User: The target is a bacterial secondary thiamine-phosphate synthase enzyme, or possibly one domain of it.

Target sequence: MQEFSLSTPAEGFIDITGKVNEALSASGIKNGICLVFVPHTTAGVTINENADPAVVTDMLAAFSLLVPDIAYRHQEGNSPAHIKASLVGSSVSLPVINGTMRLGTWQGIYFCEFDGPRRRRVCVSFVGG

Starting antibody Fv: VH: QVQLQESGPGLVKPSETLSLTCTVSGFPIGPDEYHWVRQAPGKGLEWLGVILDGGRHNYNTPFTSRLTISVDTSKNQFSLKLSSVTAADTAVYYCARSDDRFGAHWGQGTLVTVSS VL: EIVLTQSPDFQSVTPKEKVTITCRASQSVGPFLHWYQQKPDQSPKLLIKHATTLLSGIPSRFSGSGSGTDFTLTINSLEAEDAATYYCQQDLEEPFTFGQGTKLEIK

Folding the sequences together gives this model.
């Protein structure tokens, strides 16, 4: 299992496809499965469009509407971030074929920050033959 | 509370290897970042490198051929080895732990003098 | 590598005066700029994280401003205990870097 760290904004999606590609190259795996795991309760990971930045802008705006501002009990005051992280999920997996990740033309792997700025960790594991 | 303490020889001969250990107490070594920083007498702070508990590391460019940072989670320690030292490597060496803000926990520092 | 350049290198200051220290990054670091205070024979102490956020227990006379490439640490009414060396530091990307330091002395 490989790991890397990144500095994240207050809220946002960070394209980590390049970092995951570096991990794949270092692994030597040619065929198998890539697992990307975010070990945080207020951040997540997803695969979505990385070509038009408006897609991320629209998703962030919509998330702020989906998670209402109500009287939360959590003392840190960051319950909306916990909820958004749960909606997005903490891991993605995708096939590795001939030494490359099988992403569609428009797909990137996004680290999703909901409670930054922070130094965050990403775990990347490979299972293969 | 988390405490860090540097230990190792205070005097190292030129061309030999400088070796230091940082002992972490109050918390087990976990998913944080563990750093070495040094400060030559009368000079500024210089970041040397980082290690994660899984062994992933990165070193500052001038040190990539000489520096080794390692972690021993069973002893709750991480360490630094700097090979082929010269007088320019004389400095106070600090270990530090970052949980989500760099420099939240620093050791007291230990002076290492490189001299014949 | 991101180079941080502080100004001034040294300043001799009368108590109660306002002190301004600047830090310029060779490329944008967004908000990932932090300020440390180091007194003689002590480890560095984090004062301000992410350009503007004052850490708990740090006197309110300290403040930070800026984003991107130009950052300022301000001490609004200098106290004698503020005599120290001040460093900016970036953690946007490895290698992490420090400014060269600004030494403040009391007149």

Where does the antibody sit?

Expert: It lies against target strands carrying E3, S5, S7, T8 and the arginines R118, R119 and R121, and reaches the loop residue P117. Antibody residues are marked HC for the heavy chain or LC for the light, numbered sequentially along each chain; unmarked residues belong to the target. Nothing here is measured: all structures and effects on binding are a model's predictions.

User: Taking the start as the current lead, what does LC D91S do?

Expert: LC D91, in CDR-L3, makes a backbone hydrogen bond to S7 and rests against R119. The variant is inferior by the score. It has no reliable placement on the target, so I can only infer that an acid beside R119 is useful in this design.

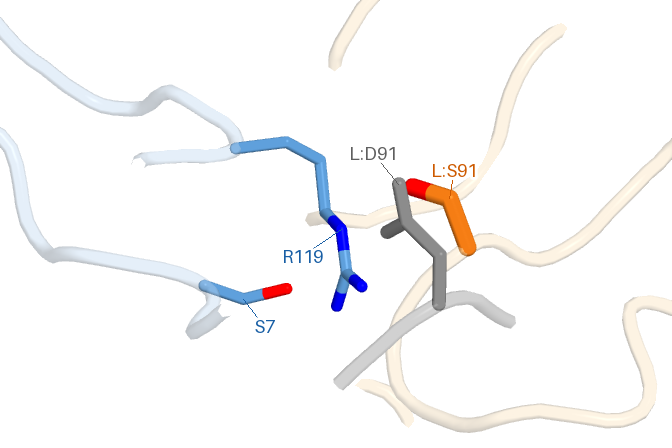
LC D91S near target S7 and R119, with the old side chain gray, the new one orange and target residues blue. Here and below, any dashes link polar atoms that lie close in one sampled model; the text counts only contacts that most of the models share.

User: What about LC F96Y?

Expert: LC F96, also in CDR-L3, lays its ring against R119. The replacement is predicted to impair binding. Its contacts are uncertain, but tyrosine adds only a hydroxyl, which may lack room or a partner here.

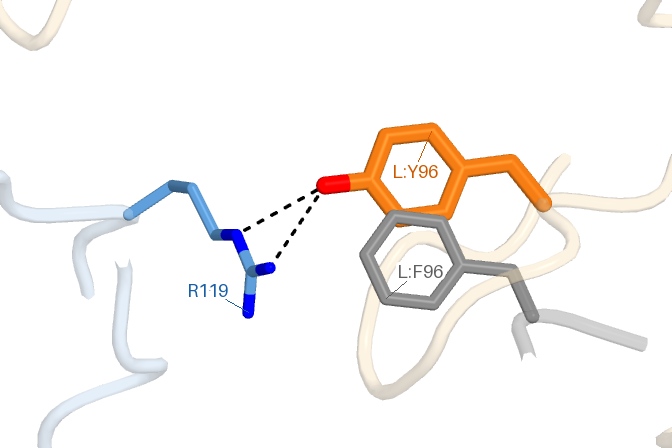
LC F96Y beside target R119.

User: And LC F96E?

Expert: This trades the same ring against R119 for an acid, and it scores as inferior. The model cannot settle on a bound arrangement. Glutamate could in principle pair with arginine, but both results suggest a preference for a nonpolar ring.

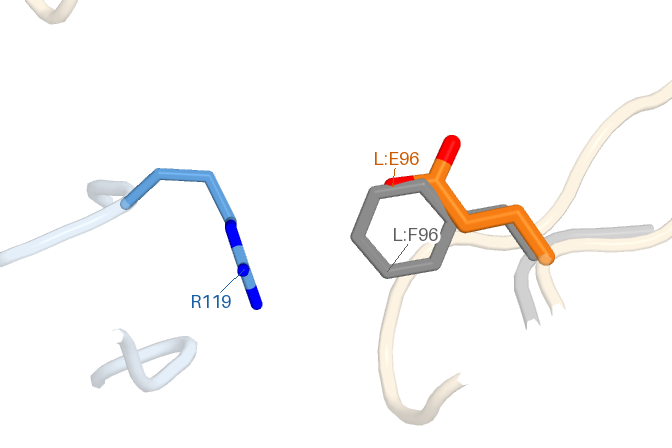
LC F96E overlaid on the earlier design's pose, with target R119.

User: How does HC P31Q + LC F32Y fare?

Expert: HC P31, in CDR-H1, only grazes R121, while LC F32, in CDR-L1, sits against S7, T8 and P117. Together the replacements are predicted to impair binding. No dependable structure emerges, and either lost proline rigidity or the added hydroxyl could be responsible.

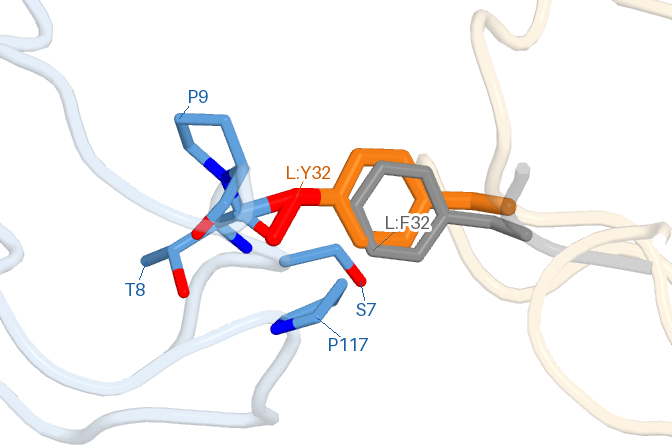
LC F32Y with target S7, T8, P9 and P117.

User: What happens with LC F32L alone?

Expert: Leucine replaces the ring that meets S7, T8 and P117. By the score, this is inferior to the current lead. Its placement is unclear, but since leucine is also hydrophobic, the flat shape of phenylalanine probably matters.

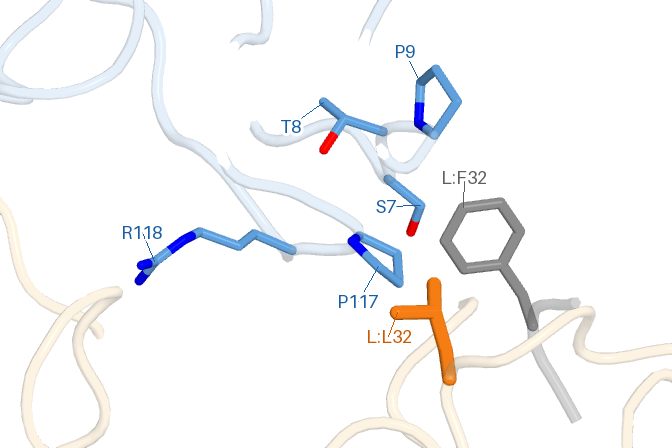
LC F32L with target S7, T8, P9, P117 and R118.

User: And HC P31D + LC F32Q?

Expert: The proline skimming R121 becomes an acid, and the ring over S7, T8 and P117 becomes an amide. Predicted binding is impaired, so the start remains the current lead. The new contacts cannot be trusted. Losing the ring is a plausible cost, though the two replacements cannot be separated.

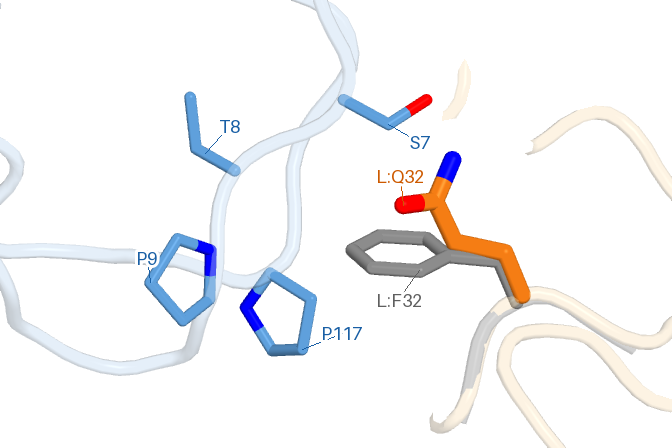
LC F32Q overlaid on the earlier design's pose, with target S7, T8, P9 and P117.

User: What does HC R56S do?

Expert: HC R56, in CDR-H2, leans on E3. The variant is far superior by the score and becomes the current lead. Serine still touches E3 and adds a hydrogen bond to its backbone, while HC L52 gains contact with F4. Arginine beside glutamate looks attractive, but that pair shows no salt bridge. A short polar side chain probably lets the loop settle closer to the strand.

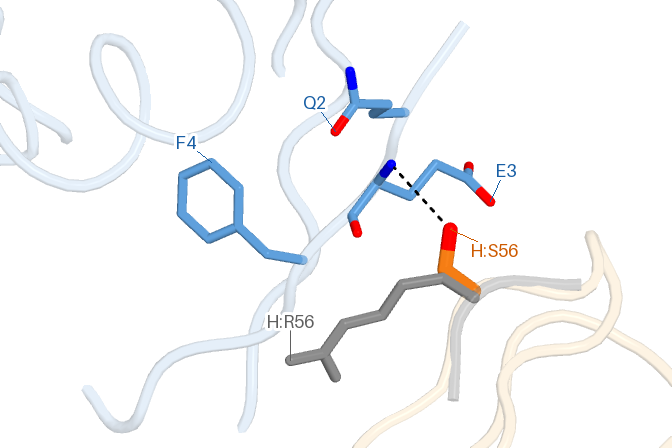
HC R56S with target Q2, E3 and F4.

User: On that lead, what about LC H50I?

Expert: LC H50, in CDR-L2, touches P117. The score is essentially unchanged, and the replacement is not kept. Isoleucine also meets P117, suggesting that either side chain can cover the proline. Elsewhere, the salt bridge from LC E94 to R119 disappears without an evident net cost.

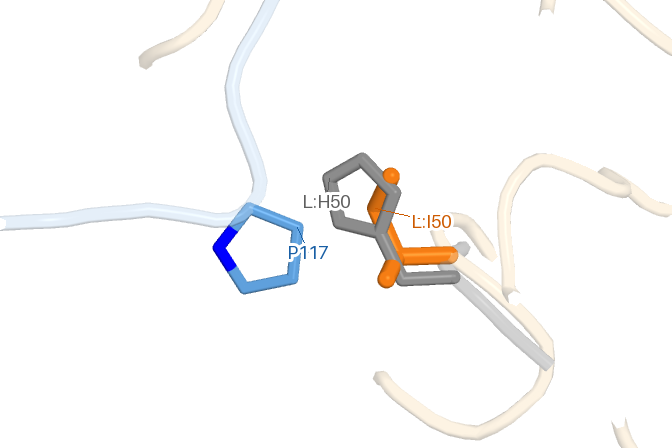
LC H50I beside target P117.

User: And HC L52Q?

Expert: HC L52, in CDR-H2, now lies against E3, F4 and R121. Glutamine is predicted to impair binding severely, so leucine stays. The variant cannot be placed with confidence. Leucine likely provides a nonpolar surface for F4 and the carbon stems of the two charged residues, a role that suits an amide poorly.

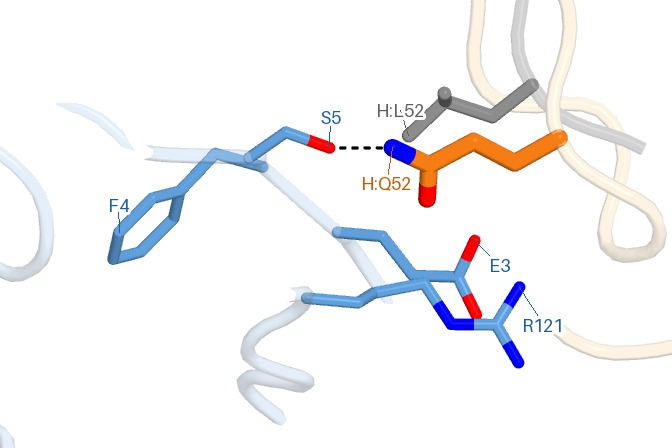
HC L52Q with target E3, F4, S5 and R121.

User: What does LC D91S do with HC S56 present?

Expert: In the current lead, LC D91 makes backbone hydrogen bonds to S7 and R119 and rests against R119. The variant is superior by the score and takes over as lead. Serine retains only the backbone bond to S7, but HC D100 gains a backbone-to-backbone hydrogen bond with R119. The smaller residue may let CDR-H3 approach that strand. Because the same replacement is inferior in the starting design, its value appears to depend on HC position 56.

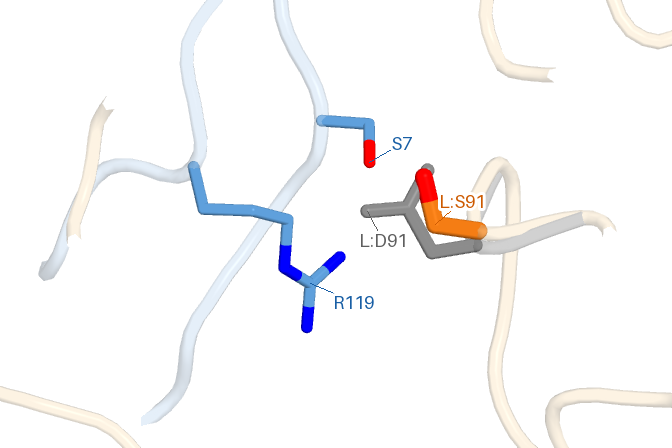
LC D91S with target S7 and R119.

User: How about HC S56F + LC L92D?

Expert: HC S56 touches E3 and bonds to its backbone; LC L92, in CDR-L3, just brushes S7 and R119. This pair is far inferior by the score and is dropped. Phenylalanine contacts E3 without the hydrogen bond, and aspartate makes only glancing contact with S7. Renewed bulk and the lost bond at HC 56 could explain it, but the added acid may contribute.

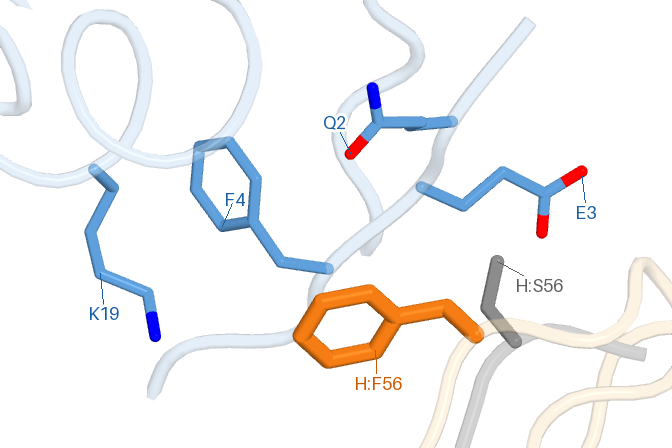
HC S56F with target Q2, E3, F4 and K19.

User: What about LC F32Y by itself?

Expert: LC F32 rests on S7 and T8 in the current lead. The model predicts greatly impaired binding, and phenylalanine is retained. There is no trustworthy geometry to inspect, but this variant isolates the hydroxyl, which may crowd the target or be buried without a partner.

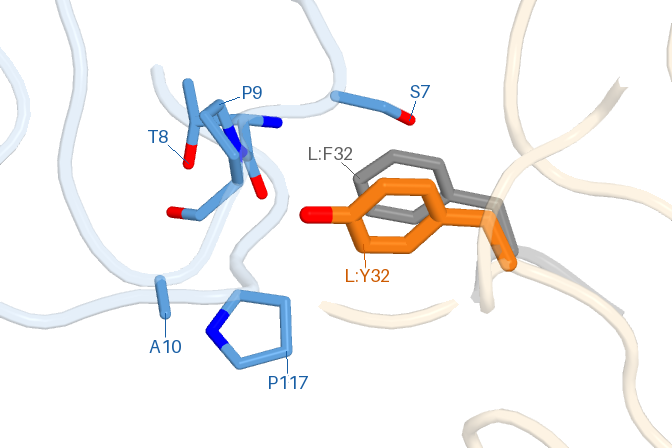
LC F32Y overlaid on the earlier design's pose, with target S7, T8, P9, A10 and P117.

User: And HC S98L + LC H50W?

Expert: HC S98, in CDR-H3, has no consistent contact with the target, and LC H50 touches P117. The pair is predicted to improve binding greatly, making this the current lead. Leucine reaches R119, and tryptophan spans P117 and R118. LC F32 also gains contact with P9, and LC S91 adds a hydrogen bond to S7. The larger side chains probably fill space around the proline and the arginines, though neither can take the credit alone.

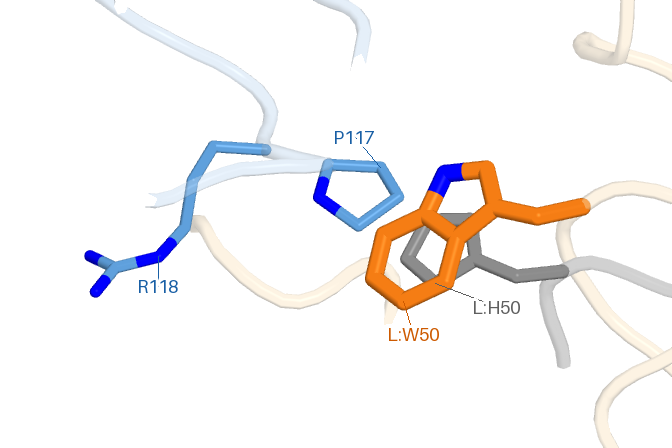
LC H50W with target P117 and R118.

User: From there, what does LC F32W do?

Expert: LC F32 now covers S7, T8 and P9. Tryptophan is inferior by the score and is not adopted. It keeps S7 and T8 and bonds to the T8 backbone, but loses P9. Contact between HC F102 and R119 also goes, as does the added bond from LC S91 to S7. The bigger ring seems to gain its hydrogen bond by disturbing the surrounding fit.

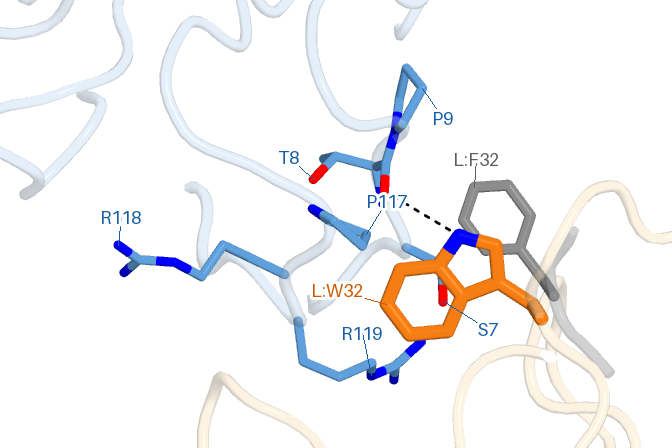
LC F32W with target S7, T8, P9, P117, R118 and R119.

User: How does HC E33W fare?

Expert: HC E33, in CDR-H1, touches S5, hydrogen-bonds to it and forms a salt bridge with R119. The replacement is predicted to impair binding, so glutamate stays. Tryptophan preserves the S5 interactions and lies against R119 and R120, but cannot supply the salt bridge. HC L52 also loses F4, and HC F102 loses R119. Extra surface apparently fails to repay those losses.

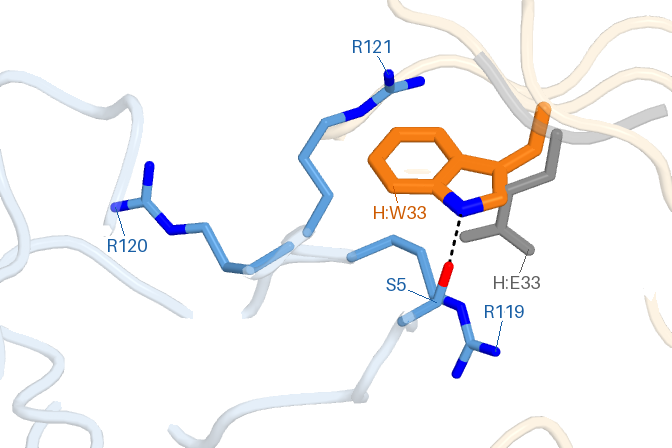
HC E33W with target S5, R119, R120 and R121.

User: What about LC W50V + LC S91G?

Expert: LC W50 covers P117 and R118, while LC S91 has backbone bonds to S7 and R119 and a further hydrogen bond to S7. The variant scores about level with the current lead, which stands. Valine keeps only P117, glycine keeps only the backbone bond to S7, and LC F96 loses R119. However, HC F102 gains S7 and P117, and HC P31 makes a backbone bond to R121. These HC gains may offset the LC losses.

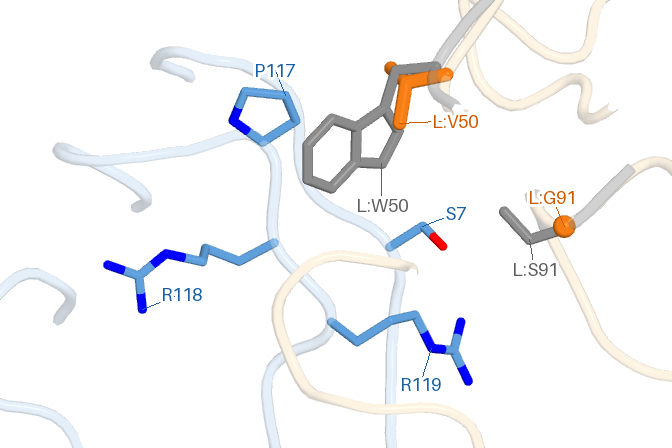
LC W50V + LC S91G with target S7, P117, R118 and R119.

User: And HC L98I?

Expert: HC L98 sits against R119. Predicted binding is about the same, and leucine is kept. Isoleucine scarcely reaches R119, so the contacts do not explain the tie; close packing at this spot may be dispensable.

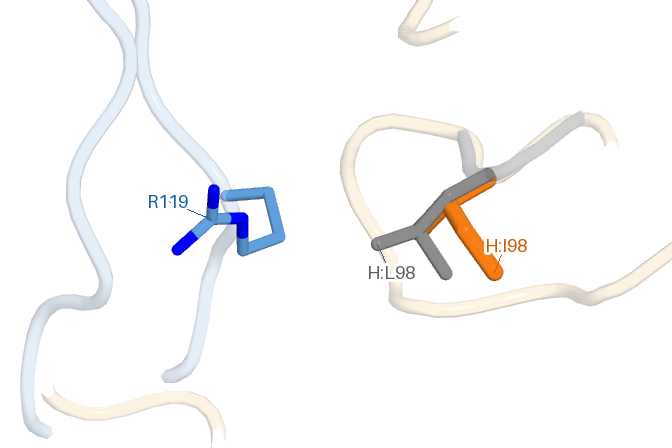
HC L98I beside target R119.

User: Which design is best overall?

Expert: The one carrying HC R56S + HC S98L + LC H50W + LC D91S. It is far superior to the start by the score, and its interface is predicted with confidence.

Its sequence: VH: QVQLQESGPGLVKPSETLSLTCTVSGFPIGPDEYHWVRQAPGKGLEWLGVILDGGSHNYNTPFTSRLTISVDTSKNQFSLKLSSVTAADTAVYYCARLDDRFGAHWGQGTLVTVSS VL: EIVLTQSPDFQSVTPKEKVTITCRASQSVGPFLHWYQQKPDQSPKLLIKWATTLLSGIPSRFSGSGSGTDFTLTINSLEAEDAATYYCQQSLEEPFTFGQGTKLEIK

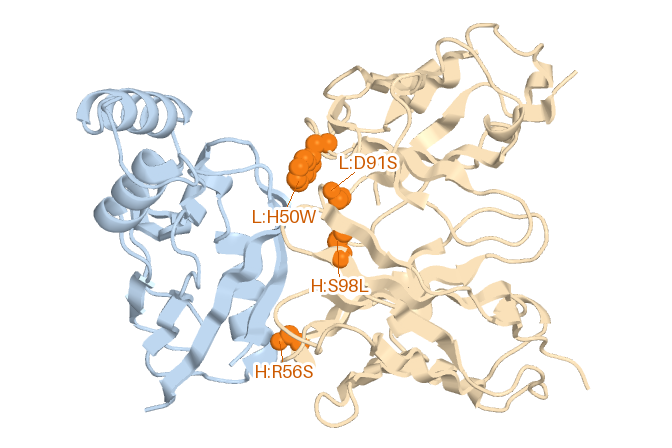
The whole final complex, with the target pale blue, the binder pale orange and side chains that differ from the start as orange spheres.

User: What does this target want from a binder?

Expert: The predictions favor acids facing its arginines: HC E33 and LC E94 at R119, HC D100 at R118 and HC D53 at R121. HC R101 adds a salt bridge to E76. Nonpolar side chains complement these charges, with HC L98, HC F102 and LC F96 around R119, and HC L52 across E3, F4 and R121.

Along the strands, the model favors small residues that hydrogen-bond: serine at HC 56 for the E3 backbone and, with that in place, serine at LC 91 for S7. LC 32 prefers phenylalanine over S7, T8 and P9, ahead of leucine, tyrosine and tryptophan. LC 50 and HC 98 look more tolerant. Tryptophan and leucine do well together, but isoleucine at HC 98 scores similarly, as does valine at LC 50 alongside glycine at LC 91.

The predictions argue against tyrosine or glutamate at LC 96, glutamine at HC 52, tryptophan in place of the acid at HC 33, and probably any bulky side chain at HC 56.